Side-chain replacements in a nanobody directed at a macro domain-containing protein

The target is a macro domain-containing protein from the fish group Clupeocephala, and the sequence used here may represent one domain of it. The site addressed by the binder, a nanobody of 117 residues, is a largely helical surface that mixes charged and hydrophobic side chains.

Target sequence: MGEVGEEERSRLRDCYHHSLQKATDTKLRTVAFPCISTGIYGYPPEQAVHVALETVRKYLDEHHEKLDRVIFCVFLPTDKELYLKNLPLYFPSGESTHTHLNSSCFLVGE

Starting nanobody: QVQLVESGGGLVQAGGSLRLSCAASGISSSNQIMAWYRQDPGKQRALVARIFLAGYTNYDDSVKGRFTISRDNAKNTVHLQMNSLKPEDTAVYYCNAYDVNTGEDYWGQGTQVTVSS

Predicted complex (target, then binder):
């Protein structure tokens, strides 16, 4: 394997996916995530936001009957900017929505 | 230097099919969110379909069930399979690549699709 970062990307994806799966296995309908972008193996935050958002988008599409919403609680200003910029790519206004709960938290889903 | 080259456009009768292709060079498509946009005369470009890094896709409502976006990372290409075409699908179609690291968009030159009634 010649590409740096695919194993780390898969590991980060699994972290989000396993947390979502565990939440639905215990019958929770809402899950909240802190920002993990800077804490896992020095993962670049620009790439990490896309892993988080895509994983959650796919999970909500596949398991909408078991999980209503996911909340991203991000505190660093640079992480907030990345989430604000990229949320509409995955959760556009209208059919798939996102809501700003406050300046630090973003709700996606229903 | 990033280049996106579209092909596969043309004239087709309503109900027909076309397959658009976008060949990318100077980037790896596995690090890019890829999309097809359309532009009608006098209007802004509008999203038709998007494919994300791990393969999630989304579509404009007007094309759901008729169009399919796909990518072949080995050939560094992205495709738009256009089925059940309608005259309203007539437009110039553009390939777009969004670099998740830099936030930059890259665009192809466009390919004309014309659907006659």
């Amino acid at each position: 394997m010649g590409e740096v970062g695919e194993e780390e990307r898969s590991r980060l994806r699994d972290c989000y996916h396993h947390s979502l799966q565990k939440a639905t296995d215990t019958k929770l309908r809402t899950v909240a995530f802190p920002c993990i972008s800077t804490g896992i193996y020095g993962y670049p935050p620009e790439q990490a936001v896309h892993v988080a958002l895509e994983t959650v988008r796919k999970y909500l599409d596949e398991h909408h009957e078991k999980l209503d919403r996911v909340i991203f609680c991000v505190f660093l200003p640079t992480d907030k900017e990345l989430y604000l910029k990229n949320l509409p790519l995955y959760f556009p206004s209208g059919e798939s929505t996102h809501t700003h709960l406050n300046s630090s938290c973003f709700l996606v889903g229903e | 230097q990033v280049q996106l080259v579209e092909s596969g456009g043309g004239l087709v009768q309503a109900g027909g099919s076309l397959r658009l292709s976008c060949a990318a060079s100077g980037i790896s498509s596995s690090n890019q969110i890829m999309a097809w946009y359309r532009q009608d005369p006098g209007k802004q470009r509008a999203l038709v379909a998007r494919i994300f890094l791990a393969g999630y896709t989304n579509y404009d409502d007007s094309v759901k069930g008729r169009f399919t976006i796909s990518r072949d990372n080995a050939k560094n290409t992205v495709h738009l399979q256009m089925n059940s075409l309608k005259p309203e699908d007539t437009a110039v179609y553009y390939c777009n690549a969004y670099d998740v690291n830099t936030g930059e968009d890259y665009w192809g030159q466009g390919t004309q699709v014309t659907v006659s009634s």

Residues are numbered sequentially along each chain, not by an antibody scheme. In the starting design, the backbone of binder residues L53 to Y56, in the CDR2 loop, hydrogen-bonds to target E54, with binder F52 and Y56 packed alongside. From CDR3, binder V100 and N101 reach target H50 and Q47, respectively.

All structures are predicted, and every effect on binding is a computed judgement of the modelled interface, not a measurement. Each round makes a replacement in the best design so far, called the reference, and is compared with it.

1. The opening round makes N58->M in CDR2, where the asparagine only grazes target L89. Once this replacement is made, the binder is predicted to grip the target more tightly than the starting design does. The methionine lies against target R57, Y90 and P92. Elsewhere, binder Y98 gains a hydrogen bond to target N86 and contact with target L89, while binder N101 stops packing against target Q47. A longer, flexible, nonpolar side chain probably reaches surface that asparagine leaves uncovered. This design becomes the reference.

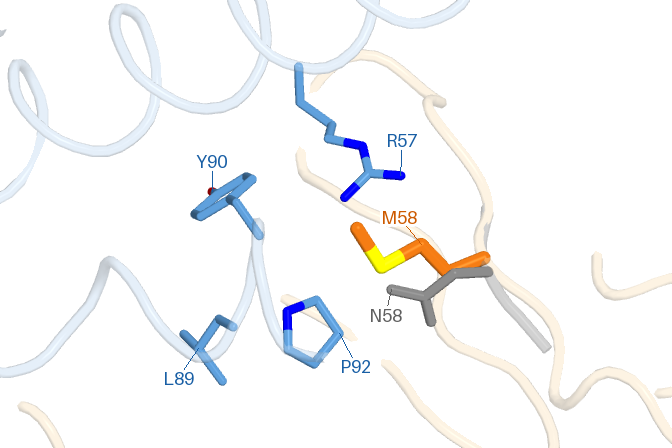
N58->M beside target R57, L89, Y90 and P92, with the old side chain gray, the new one orange and target residues blue. In every panel, a dashed line is a polar contact in that particular model; the description keeps to bonds found in a majority of the models.

2. M58->F replaces the methionine that rests on target R57, Y90 and P92. Following this replacement, the complex shows impaired binding in the prediction. The phenylalanine retains only the contact with target P92. Hydrophobicity alone therefore seems insufficient, perhaps because a rigid ring cannot follow the surface as methionine does. The reference keeps M58.

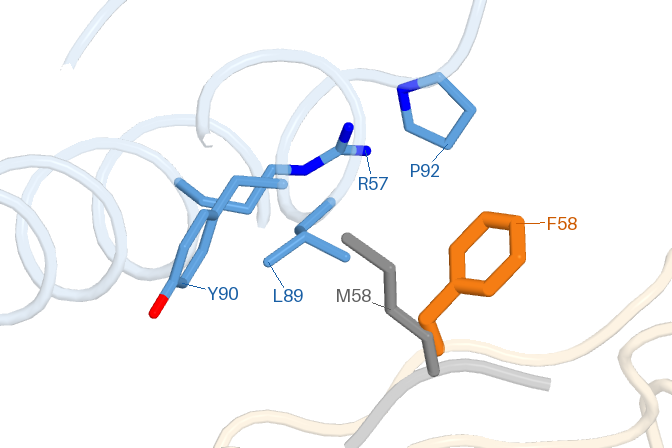
M58->F with target R57, L89, Y90 and P92.

3. Y98->N alters the CDR3 tyrosine that hydrogen-bonds to target N86 and leans on target L89. The replacement makes predicted binding weaker. The asparagine loses the hydrogen bond and scarcely reaches target L89. Binder I33 and T102 gain contacts with target Y90 and K85, respectively, but binder Y56 loses its hydrogen bond to target R57, and binder M58 leaves target Y90. Asparagine is probably too short to do the tyrosine's work, and Y98 stays.

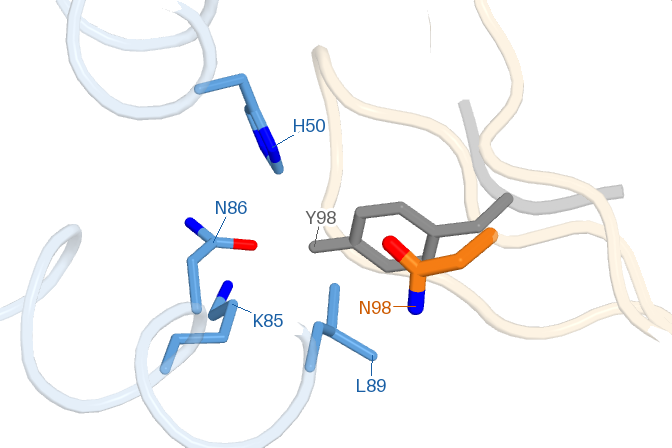
Y98->N with target H50, K85, N86 and L89.

4. V100->H changes a CDR3 valine that sits against target H50. Once it is made, the binder is expected to grip the target far more loosely than the reference does. The histidine touches target Q47 and H50, and binder L53 also meets target H50, while binder M58 loses contact with target R57. These contacts do not explain so large a decline, although a bigger, polar ring may be costly to bury here. V100 is retained.

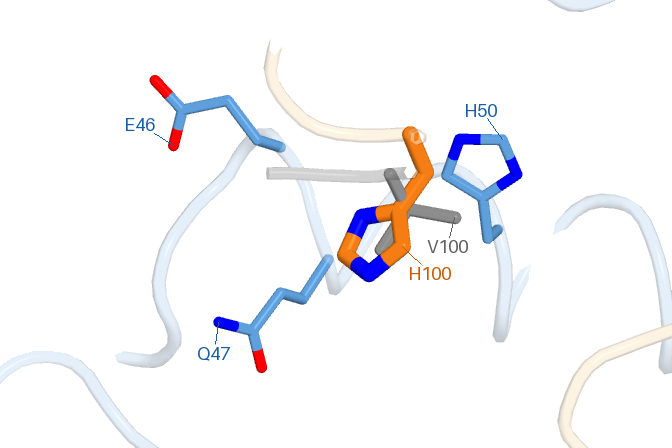
V100->H with target E46, Q47 and H50.

5. M58->Y returns to the methionine in contact with target R57, Y90 and P92. Following the replacement, the modelled complex shows impaired binding. The tyrosine gives up these partners to pack against and hydrogen-bond with target E95. Hydrogen bonds from binder N31 to target E3 and from binder Y56 to target R57 also disappear. As with phenylalanine, a ring appears to fit poorly where methionine lies, and the reference stands.

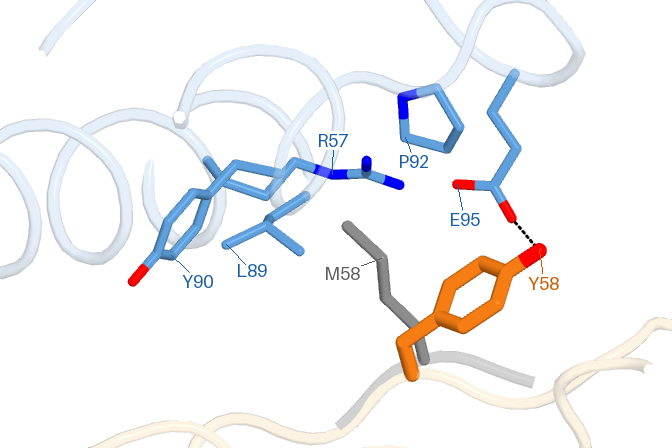
M58->Y with target R57, L89, Y90, P92 and E95.

6. M58->E puts a negative charge in place of the same methionine, next to target R57, Y90 and P92. This makes computed binding much weaker. The glutamate forms a salt bridge with target R57, but the methionine's packing is gone, as are hydrogen bonds from binder N31, Y56 and Y98 to target E3, R57 and N86, respectively. The charge pair apparently cannot repay the loss of nonpolar contact, and M58 remains.

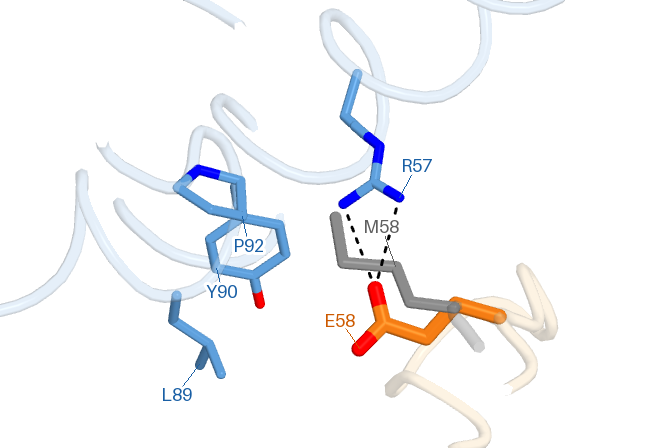
M58->E with target R57, L89, Y90 and P92.

7. Y98->W enlarges the aromatic residue that contacts target L89 and hydrogen-bonds to target N86. With this replacement, the binder is predicted to hold the target more loosely than the reference does. The tryptophan lies against target K85 and L89 but makes no hydrogen bond to target N86. Since asparagine also loses that bond, tyrosine's advantage plausibly comes from a hydroxyl held at the appropriate distance. The reference keeps Y98.

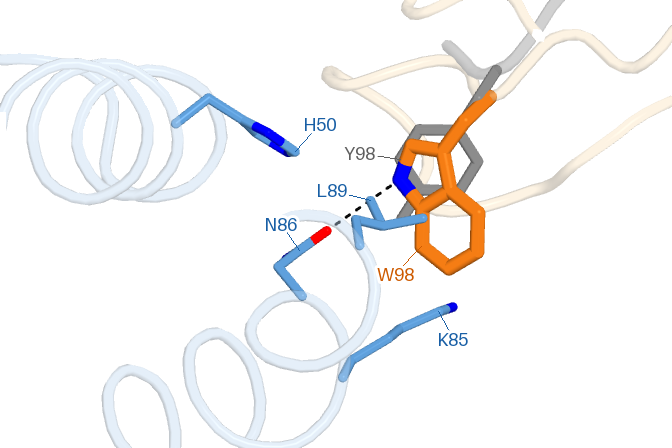
Y98->W with target H50, K85, N86 and L89.

8. F52->N exchanges the CDR2 phenylalanine, which rests on target E54, L89 and Y90, for a small polar residue. Following the exchange, the complex shows severely impaired predicted binding. The variant cannot be placed reliably on the target, so no new contacts can be described. One reasonable inference is that the ring anchors the loop on the hydrophobic patch at target L89 and Y90. F52 is kept.

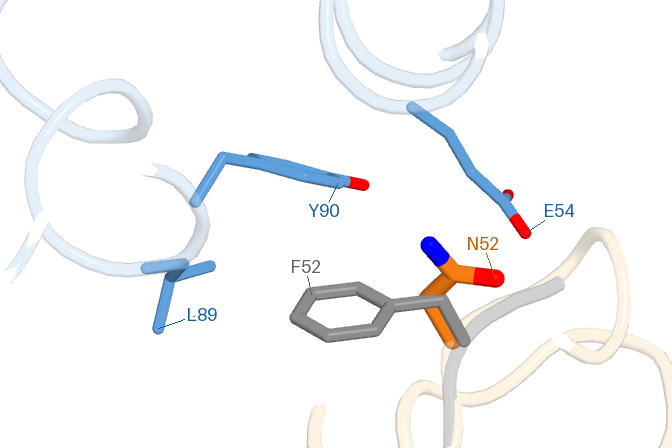
F52->N, laid onto the pose of the reference, with target E54, L89 and Y90.

9. Y56->I replaces a CDR2 tyrosine that lies along target E54, R57, K58 and D61, hydrogen-bonding to target R57 and D61 and, through its backbone, to target E54. The replacement makes modelled binding weaker. The isoleucine still packs against target E54, R57 and K58, but lacks the hydrogen bonds and does not reach target D61. New contacts from binder N31, A54 and N101 do not compensate. This charged surface probably suits a broad ring with a polar tip, and Y56 stays.

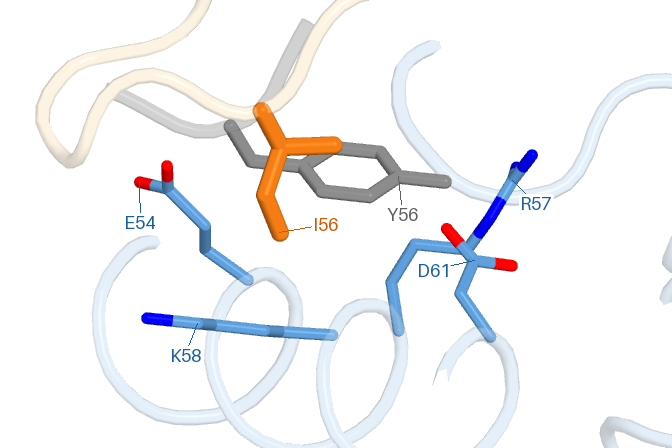
Y56->I with target E54, R57, K58 and D61.

10. A54->L lengthens a CDR2 alanine whose backbone hydrogen-bonds to target E54. Once this is done, the binder is expected to grip the target more tightly than the reference does. The leucine preserves the backbone bond and settles against target R9, R13, V51 and E54. Binder S30 and N31 gain hydrogen bonds to target R9, and binder R50 meets target L89. The leucine likely fills space between the target's valine and the aliphatic stems of its charged neighbours. The design carrying N58->M + A54->L becomes the reference.

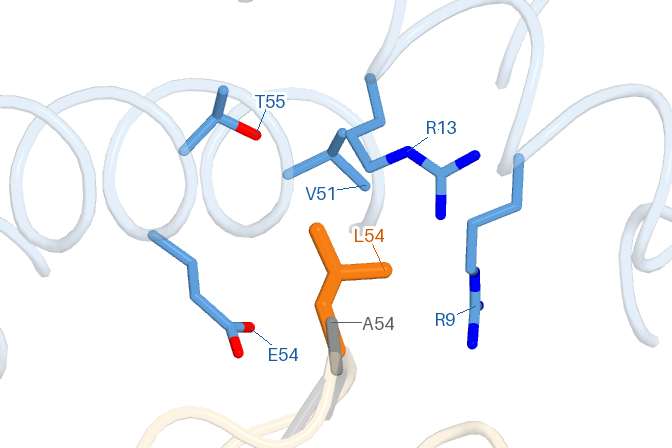
A54->L with target R9, R13, V51, E54 and T55.

11. D105->Q removes the charge from a CDR3 residue that has no persistent contact with the target. Following this replacement, the complex shows essentially unchanged computed binding. The glutamine likewise finds no stable partner, and binder R50 loses its contact with target L89. The position seems to lie outside the working interface, and the replacement is not carried forward.

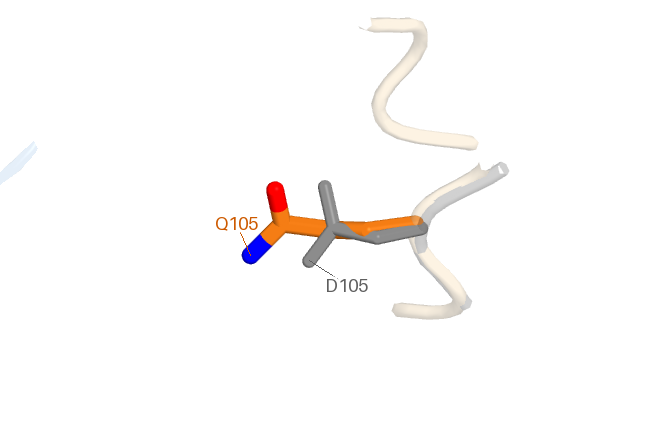
D105->Q, with no target residue near enough to be drawn.

12. N31->D alters the CDR1 asparagine that hydrogen-bonds to target R9. It makes no appreciable difference to predicted binding. The aspartate forms a salt bridge with the same arginine, while binder V100 loses contact with target Q47. The added attraction may be offset by the cost of stripping water from the charges. The reference keeps N31.

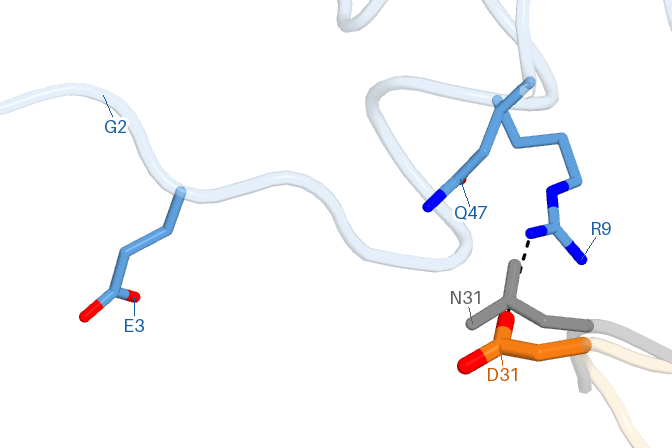
N31->D with target G2, E3, R9 and Q47.

13. F52->I substitutes a branched aliphatic side chain for the ring that contacts target E54, L89 and Y90. Once it is made, the binder is predicted to hold the target far more loosely than the reference does. The isoleucine touches target E54 and Y90 but misses target L89. Binder R50 trades its packing on that leucine for a hydrogen bond to its backbone, and binder Y56 and M58 lose interactions with target R57. The position appears to need phenylalanine's shape and reach as well as its hydrophobicity, so F52 stays.

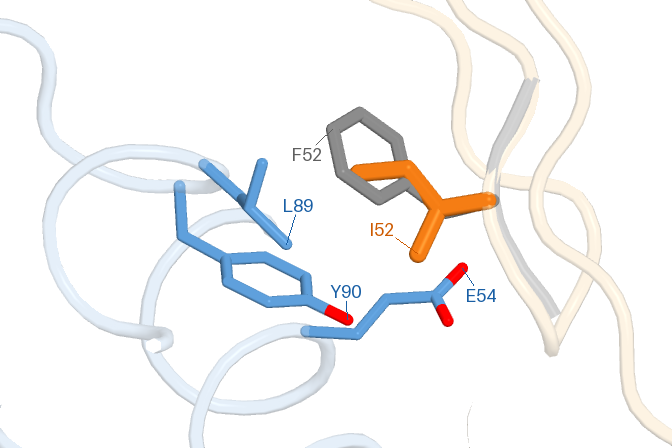
F52->I with target E54, L89 and Y90.

14. L53->V shortens a CDR2 leucine that touches target H50 and bonds through its backbone to target E54. Following the replacement, the modelled complex binds about as well as before. The valine keeps the backbone bond but no longer reaches target H50. Binder S30 and N31 lose their hydrogen bonds to target R9, while binder N31 and G103 gain contacts with target Q47 and K85, respectively. The backbone may matter more here than side-chain length. The reference is unchanged.

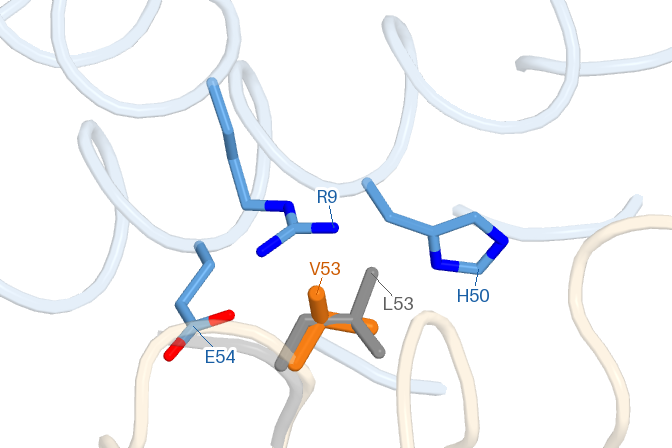
L53->V with target R9, H50 and E54.

15. T57->A trims a CDR2 threonine that makes no lasting contact with the target. This leaves expected binding much the same. The alanine also has no steady partner, although binder Y56 loses its hydrogen bond to target R57 and binder M58 loses contact with target Y90. The threonine side chain probably contributes little, despite lying between two interface residues. The replacement is not adopted.

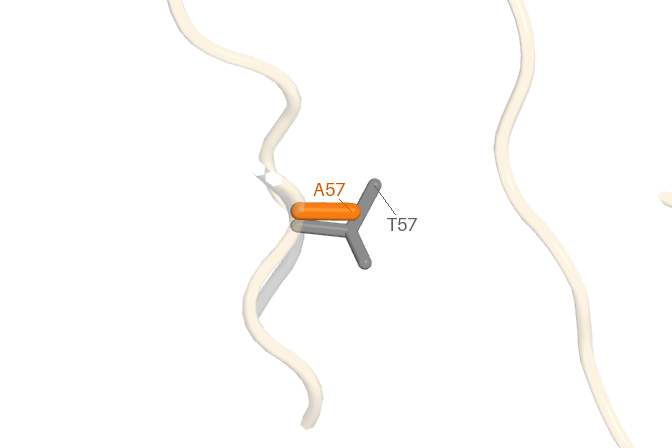
T57->A, with no target residue close enough to appear.

16. F52->W places a larger ring where phenylalanine meets target E54, L89 and Y90. With this replacement, the binder is expected to grip the target more loosely than the reference does. The tryptophan contacts target E54, R57 and Y90, but not target L89. Binder M58 loses its packing on target R57 and Y90, and binder Y56 its hydrogen bond to target R57. The extra bulk may crowd these neighbours, though the penalty is milder than with isoleucine or asparagine, consistent with a preference for an aromatic ring. F52 remains.

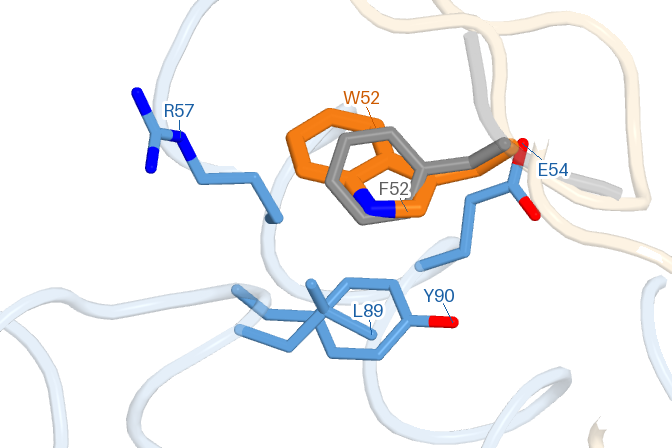
F52->W with target E54, R57, L89 and Y90.

17. L54->E introduces a charge in place of the leucine that packs against target R9, R13, V51 and E54. Following this replacement, the complex shows impaired predicted binding. The binder's glutamate keeps the backbone bond to target E54 and forms salt bridges with target R9 and R13, but loses target V51 and sits near the like charge of target E6. Binder S30 and N31 also lose their hydrogen bonds to target R9. Lost packing and repulsion probably outweigh the salt bridges, and L54 is retained.

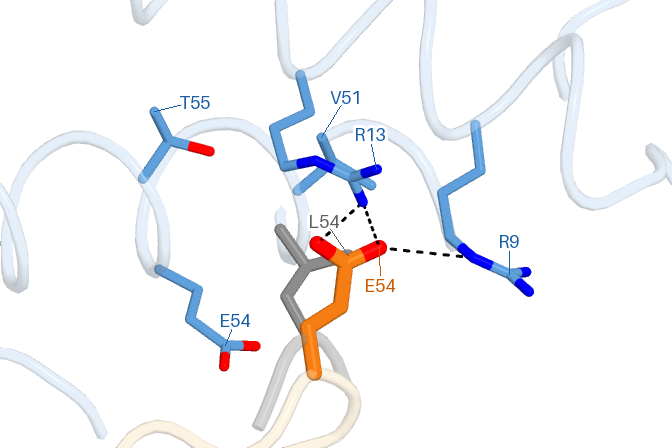
L54->E with target R9, R13, V51, E54 and T55.

The best design overall carries N58->M + A54->L and is predicted to bind far more strongly than the starting nanobody, with a confidently modelled interface.

Final nanobody: QVQLVESGGGLVQAGGSLRLSCAASGISSSNQIMAWYRQDPGKQRALVARIFLLGYTMYDDSVKGRFTISRDNAKNTVHLQMNSLKPEDTAVYYCNAYDVNTGEDYWGQGTQVTVSS

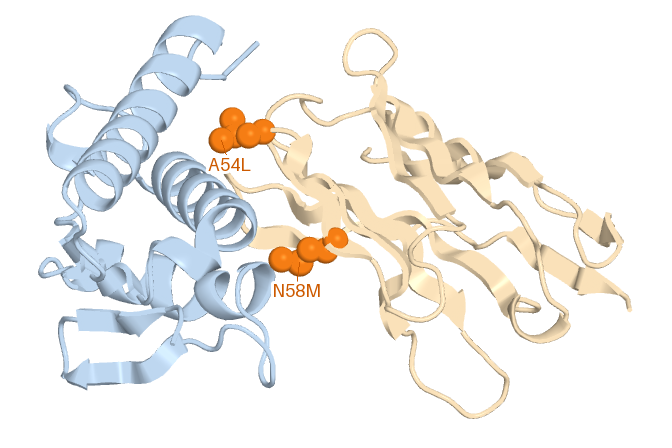
The whole final complex, with the target pale blue, the binder pale orange and the side chains from N58->M + A54->L as orange spheres.

For this target, the predictions favor an interface carried by CDR2, with the backbone of binder residues 53 to 56 hydrogen-bonded to target E54 and closely fitted side chains around it. Binder position 52 does best with phenylalanine, which covers target L89 and Y90, and position 56 with tyrosine, which both packs and hydrogen-bonds at target R57 and D61. Binder positions 54 and 58 favor medium-sized nonpolar chains: leucine against target R9, R13 and V51, and methionine against target R57 and Y90. In CDR3, the preferred residues are tyrosine at 98, reaching target N86, and a compact valine at 100, beside target H50. Binder positions 31, 53, 57 and 105 tolerate the replacements tried, without predicted gain.

The predictions disfavor aromatic rings at binder position 58, histidine at 100, isoleucine at 56, and both the smaller and the larger residues tried at 52 and 98. They also disfavor trading the nonpolar packing at binder positions 54 and 58 for glutamate salt bridges, even though target arginines lie within reach of both.